# Substitutions in a minibinder against an LprI domain protein

The target was the lysozyme inhibitor LprI N-terminal domain-containing protein from Mesorhizobium muleiense.

Target sequence: MCDDESIWAKDRAMNSIYFSIRDNVEPELRKRILGVQRIWLTDRNHCGANKECLNSVYDQRLQELKTIVIQ

Starting binder: HEDERKEEEKEIERIIKDIEKLLKIFIKLAAKIRKAVKKGDDDDVPPVVKHIYKVISKQLDIALDIFLYIIKIVEKVDQ

In silico complex, binder last:
Amino acid sequence: MCDDESIWAKDRAMNSIYFSIRDNVEPELRKRILGVQRIWLTDRNHCGANKECLNSVYDQRLQELKTIVIQ
Amino acid sequence: HEDERKEEEKEIERIIKDIEKLLKIFIKLAAKIRKAVKKGDDDDVPPVVKHIYKVISKQLDIALDIFLYIIKIVEKVDQ
Repeated sequence: MCDDESIWAKDRAMNSIYFSIRDNVEPELRKRILGVQRIWLTDRNHCGANKECLNSVYDQRLQELKTIVIQ
Repeated sequence: HEDERKEEEKEIERIIKDIEKLLKIFIKLAAKIRKAVKKGDDDDVPPVVKHIYKVISKQLDIALDIFLYIIKIVEKVDQ
């Protein structure tokens, strides 16, 4: 009934992309990615169980990770 | 049947892993090209390299969208 499945899918995708980037980029970029990920987790936790908030922060993070790779 | 469900789950995970491998390849290529572009001025980068970067970046963007869509469908089926 609930659309929590969307959040779960985004979490799986985000983790897959995050680790793929982290394992394959220069050390200085890796350090920045690690730091931003930690801050992002705090922002996600502020959403609590709010699905709209969670969807927004995951969408933003996925876009950020895409930009890091292609920029 | 339990055996059929277990086999379906294995195939789904295999598909996800294969897509993750493709993403890793694009990410590695993009990282190599980004390093070359960032180090040099835009004018110092050969036009062929700039074109390849744009193509790879576009393909990575499409692949990520497809990846997200597939995982969303797969997770619904797995439930």

Nothing was measured in a laboratory: every structure and outcome here was a computed prediction.

## Ala31→Lys, Asp61→Glu, Lys76→Arg

Given these substitutions, the binder was predicted to bind about as well as the starting design, which had no reliable placement on the target. Binder Lys31 rested against target Asn24, Glu61 grazed target Lys66 and Ile70, and Arg76 found no lasting partner. The starting design remained the current lead.

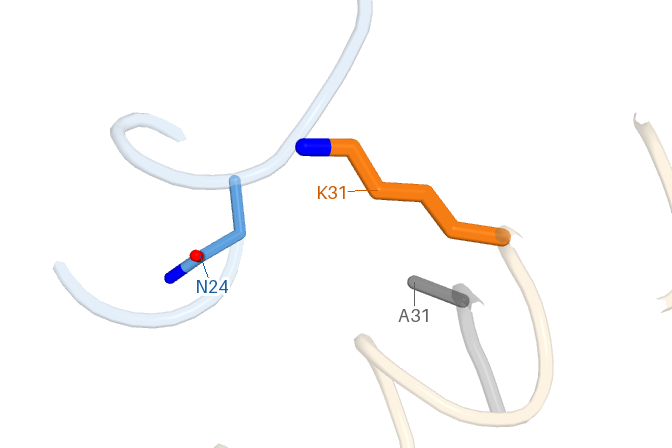
Ala31→Lys near target Asn24, with the old binder overlaid on the new pose, the old side chain gray, the new one orange and the target blue. These views use one predicted model apiece and draw its polar contacts as dashes; the discussion ignores those that don't recur across predictions.

## Glu20→Val, Phe67→Val, Glu75→Lys

According to the prediction, these substitutions made the binder worse at holding the target. They removed acidic groups and an aromatic ring, but neither design had a settled pose, so contacts could not explain the loss.

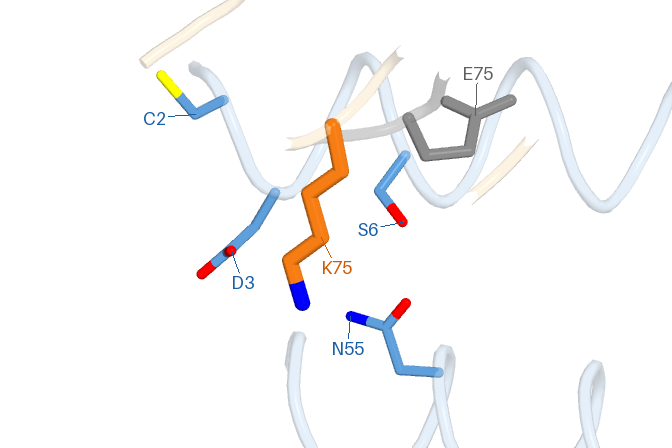
Glu75→Lys near target Cys2, Asp3, Ser6 and Asn55, with the old binder overlaid on the new pose.

## Leu64→Gln, Ile71→Val, Glu75→Ala

This mutant was expected to bind less strongly than the current lead. Binder positions 64 and 71 lost hydrophobic surface, which may have mattered, although the pose remained uncertain.

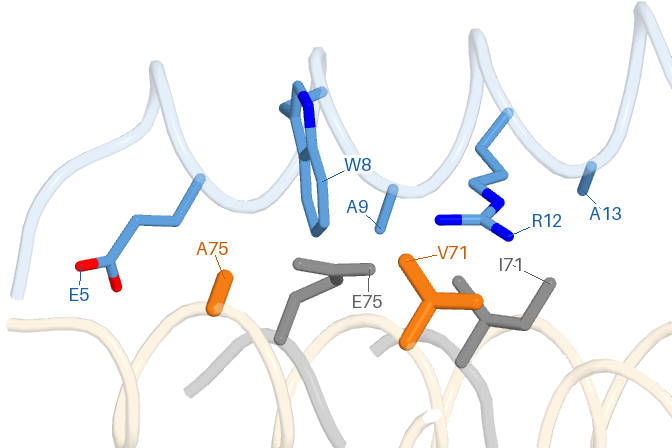
Ile71→Val and Glu75→Ala near target Glu5, Trp8, Ala9 and Arg12.

## Asp65→Trp, Phe67→Ala, Ile71→Lys

As modelled, this mutant engaged the target less strongly than the current lead did. Its second helix gained a ring at 65, lost one at 67 and took a charge at 71. No dependable pose emerged to show which mattered.

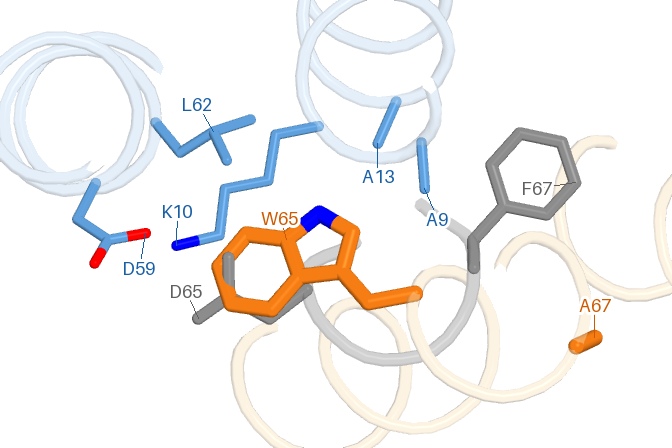
Asp65→Trp and Phe67→Ala near target Ala9, Lys10, Ala13 and Leu62, with the old binder overlaid on the new pose.

## Lys35→Arg, Leu60→Phe

With these substitutions installed, the binder was predicted to be far superior. It now took a defined pose: Phe60 lay against target Ile17, Lys66 and Ile70, while Arg35 hydrogen-bonded to the backbone of target Asn24. The ring plausibly filled a hydrophobic patch while arginine anchored the first helix, but their contributions could not be separated. This mutant became the current lead.

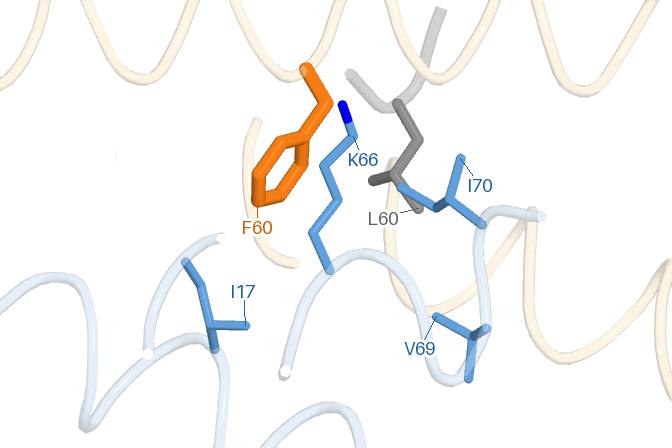
Leu60→Phe among target Ile17, Lys66, Val69 and Ile70.

## Arg34→Lys, Ser57→Ile

Given this pair, the binder was expected to bind worse than the current lead. Binder position 34 exchanged a salt bridge with target Glu26 for hydrogen bonds to the target backbone at Ile68, Val69 and Gln71. Position 57 exchanged a hydrogen bond to target Lys66 for packing against target Val69 and Ile70, from which binder Ala30 withdrew. The new contacts apparently did not repay those lost.

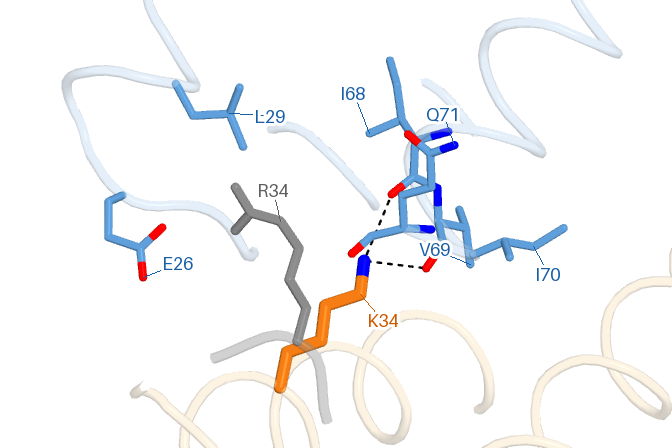
Arg34→Lys near target Glu26, Ile68, Val69 and Gln71.

## Lys24→Glu, Ala31→Phe, Glu75→Arg

According to the prediction, these substitutions weakened the binder's hold. Binder Phe31 reached target Ile21 and Val25, whereas alanine had met target Asn24 and Val69, and Arg75 removed a like-charge pairing with target Glu5. Those apparent benefits may have been outweighed as binder position 24 lost target Ser16 and binder Arg34 lost its salt bridge.

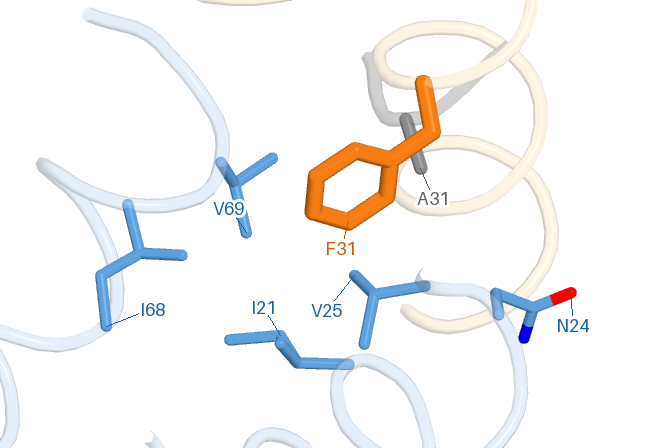
Ala31→Phe near target Ile21, Asn24, Val25 and Val69.

## Glu20→Leu, Arg34→Lys

This mutant was expected to bind far less strongly than the current lead. Binder Leu20 still touched target Arg12 but could not pair with its charge, and Lys34 again bonded to the target backbone instead of target Glu26. Losing both salt bridges, along with packing by binder Ala30 and Ile56, may explain the drop.

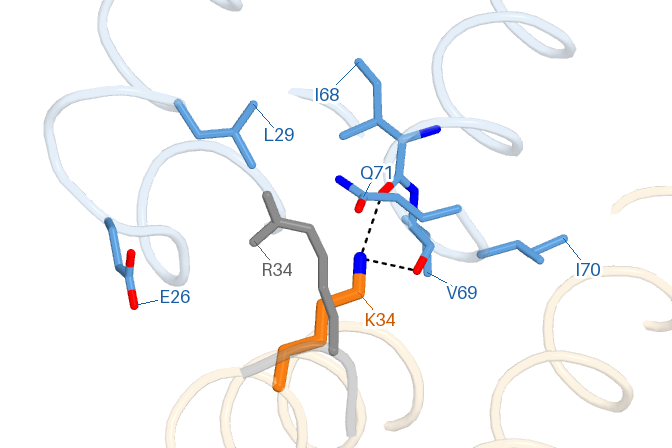
Arg34→Lys beside target Glu26, Leu29, Ile68 and Val69.

## Lys17→Arg, Glu20→Gln, Arg34→Lys

As modelled, this mutant engaged the target far less strongly than the current lead did, and its placement became uncertain. Binder Lys17 had only brushed target Arg12, so disturbing the salt bridges of binder Glu20 and Arg34 seemed the likelier cause.

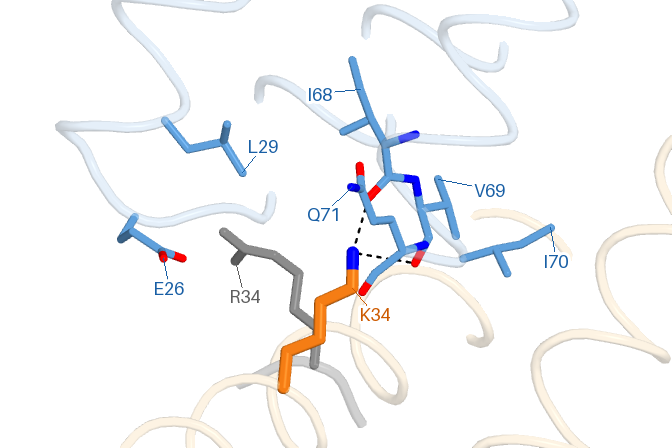
Arg34→Lys with target Glu26, Ile68, Val69 and Gln71.

## Glu20→Phe, Asp61→Asn

With these substitutions installed, the binder was predicted to be far inferior and had no settled pose. The original acids had paired with target Arg12 and Lys66, respectively, so neutralizing both may have removed an anchor from each binder helix.

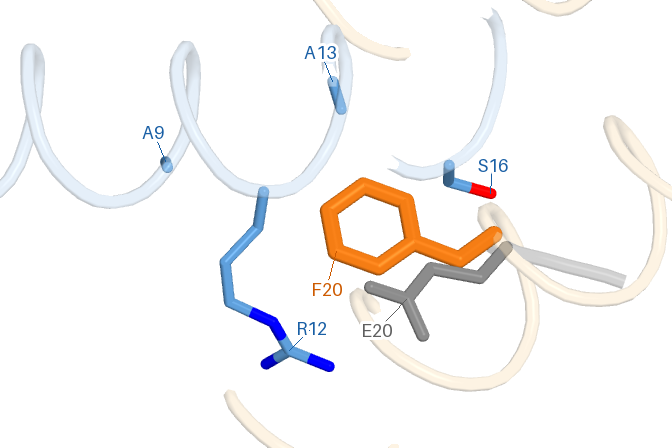
Glu20→Phe near target Ala9, Arg12, Ala13 and Ser16.

## Glu20→Leu, Ala31→Phe, Ser57→Ile

Given these substitutions, the binder was predicted to bind better, and it became the current lead. The pose shifted. Binder Leu20 gave up the salt bridge but lay against target Arg12 and Ala13. Phe31 covered target Ile21, Asn24 and Val25, and Ile57 met target Ile70 in place of serine's hydrogen bond.

Each substitution had appeared in a losing mutant. Together they may have supported a more hydrophobic fit, this time with binder Arg34 and Lys24 retained.

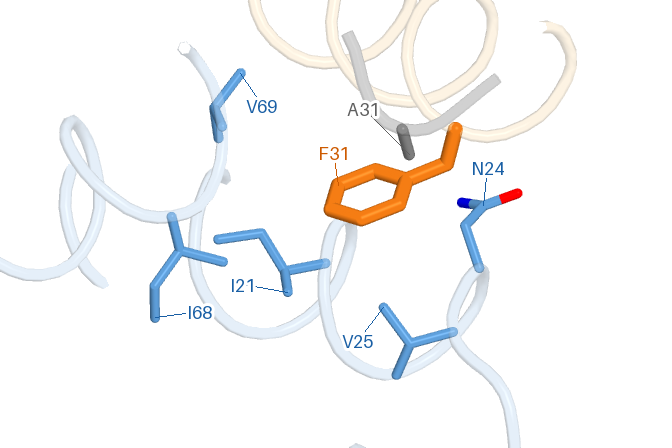
Ala31→Phe beside target Ile21, Asn24 and Val25.

## Lys24→Glu, Arg34→Lys

According to the prediction, this pair made the binder worse at holding the target. Binder Glu24 hydrogen-bonded to target Ser16, which lysine had simply touched, and Lys34 bonded to the target backbone much as arginine had. However, binder Leu23 lost target Ile17, and binder Lys38 lost a salt bridge with target Glu26. The cost may therefore have arisen away from the substituted positions.

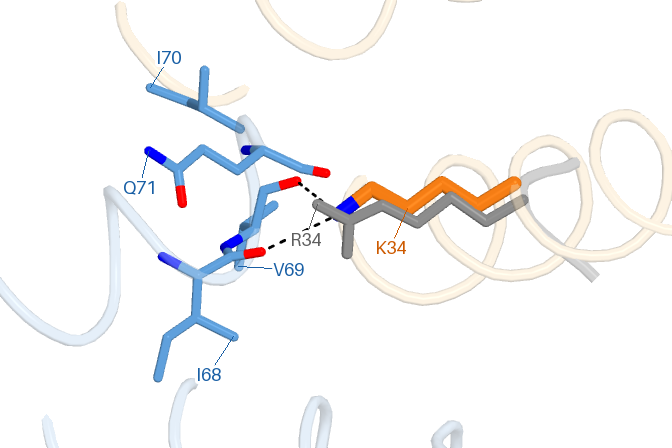
Arg34→Lys beside target Ile68, Val69, Ile70 and Gln71.

## Lys24→Glu, Ile71→Leu, Glu75→Arg

This mutant was expected to bind less strongly than the current lead. Its local contacts looked attractive: binder Glu24 bonded to target Ser16, Leu71 kept target Ala9, and Arg75 replaced repulsion from target Asp3 with salt bridges to target Asp3 and Glu52. But Arg75 also approached the positive target Lys10, and binder Glu13 lost its salt bridge with target Arg12, perhaps outweighing the gains.

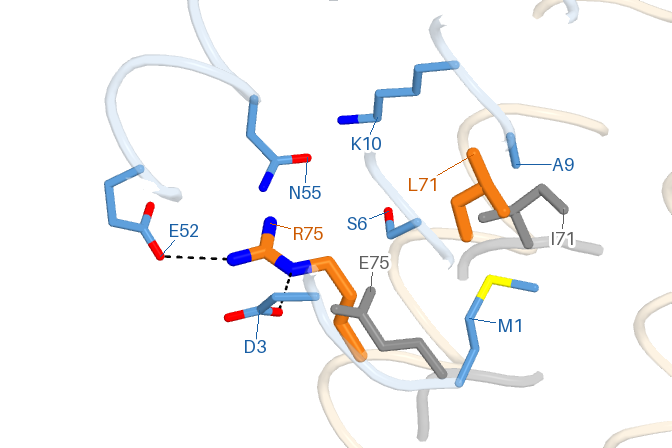
Glu75→Arg and Ile71→Leu near target Asp3, Ala9, Lys10 and Glu52.

## Phe31→Trp, Asp61→Glu, Asp78→Met

As modelled, this mutant engaged the target less strongly than the current lead did. Binder Trp31 extended to target Ile68 and Val69, and Glu61 preserved the salt bridge with target Lys66. Met78 lost aspartate's hydrogen bond to the backbone of target Met1. Binder Arg34 also released target Ile68, possibly because the larger ring crowded it.

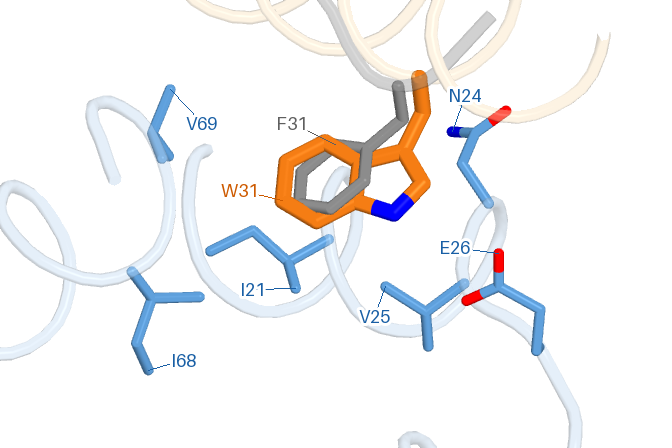
Phe31→Trp among target Ile21, Asn24, Val25, Ile68 and Val69.

## Lys28→Asn, Phe31→Lys, Ile57→Trp

With these substitutions installed, the binder was predicted to be far inferior and could no longer be placed reliably. Binder Lys28 had only skimmed target Asn24. Likelier causes were a charge where Phe31 had covered target Ile21 and Val25, or excess bulk where Ile57 had met target Ile70.

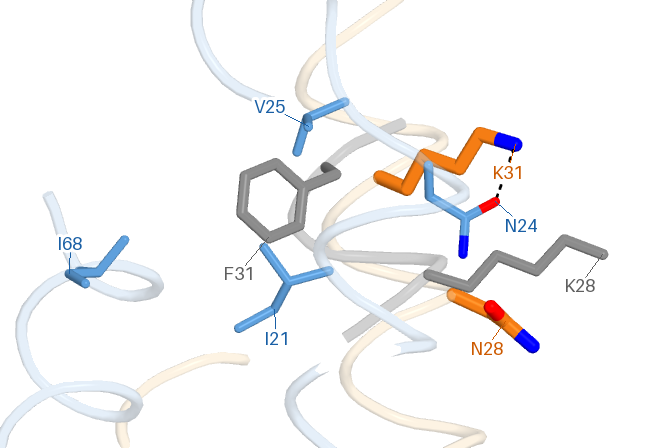
Phe31→Lys and Lys28→Asn near target Ile21, Asn24, Val25 and Ile68.

## Ile27→Leu, Asp61→Glu, Phe67→Gln

Given these substitutions, the binder was expected to bind worse than the current lead. Binder Leu27 lost target Ile21, Glu61 touched target Ile70 instead of pairing with target Lys66, and Gln67 abandoned target Ala9 and Ala13. Any of these losses could have contributed, including those from the chemically conservative changes.

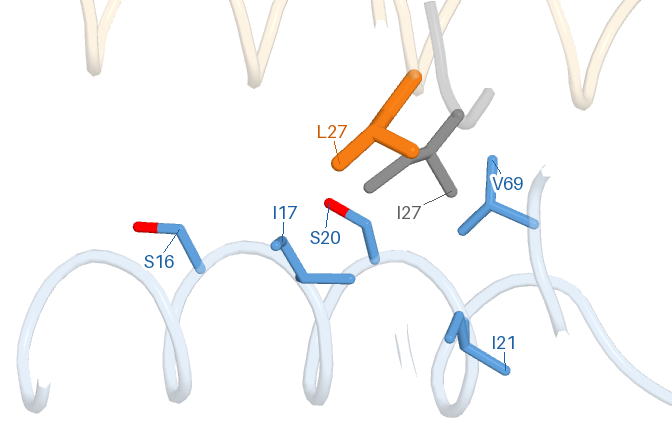
Ile27→Leu among target Ile17, Ser20, Ile21 and Val69.

## Glu9→Ile, Leu64→Phe, Phe67→Leu

According to the prediction, these substitutions made the binder better at holding the target, and they were kept. Binder Ile9 touched target Glu5, whereas glutamate had lacked a stable partner. Phe64 retained target Ile17 and Lys66 and added target Leu62, while the smaller Leu67 only grazed target Ala13 and Ile17. Moving the ring from 67 to 64 may have improved the fit, but no substitution was tested alone.

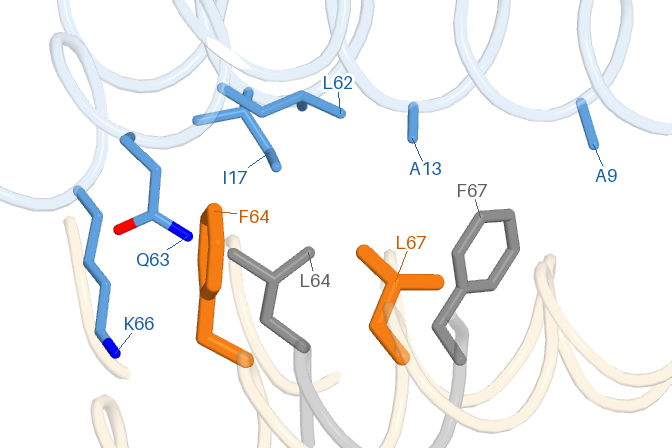
Leu64→Phe and Phe67→Leu near target Ala13, Ile17, Leu62 and Lys66.

## The final design and what the target favored

This last mutant was the best overall, predicted to bind far better than the start and with a confidently modelled interface. It carried Glu9→Ile, Glu20→Leu, Ala31→Phe, Lys35→Arg, Ser57→Ile, Leu60→Phe, Leu64→Phe and Phe67→Leu.

Final binder: HEDERKEEIKEIERIIKDILKLLKIFIKLAFKIRRAVKKGDDDDVPPVVKHIYKVIIKQFDIAFDILLYIIKIVEKVDQ

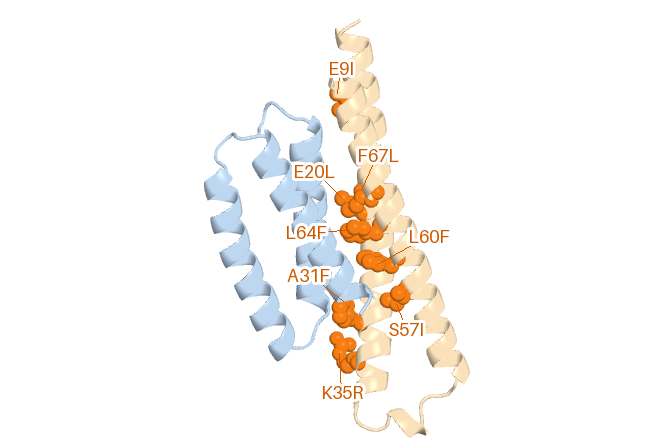
The final complex, with the target pale blue, the binder pale orange and side chains that differ from the start as orange spheres.

The predictions favored a hydrophobic binder face covering target Ile17, Ile21, Val25, Leu62, Val69 and Ile70. Phenylalanines at binder positions 31, 60 and 64 carried that face, together with aliphatic side chains at 20, 23, 27 and 57. Polar contacts bordered it: binder Arg34 and Arg35 bonded to the target backbone, binder Asp61 and Asp65 paired with target Lys66, and binder Glu13 paired with target Arg12.

The predictions disfavored every binder with lysine at 34 or glutamate at 24, though neither change was isolated. Other large losses accompanied neutralizing binder positions 20 and 61 together, or combining a charge at 31 with tryptophan at 57. Added hydrogen bonds and salt bridges did not reliably help, and the favored designs extended hydrophobic packing across both helices while keeping Arg34, Arg35 and Asp61.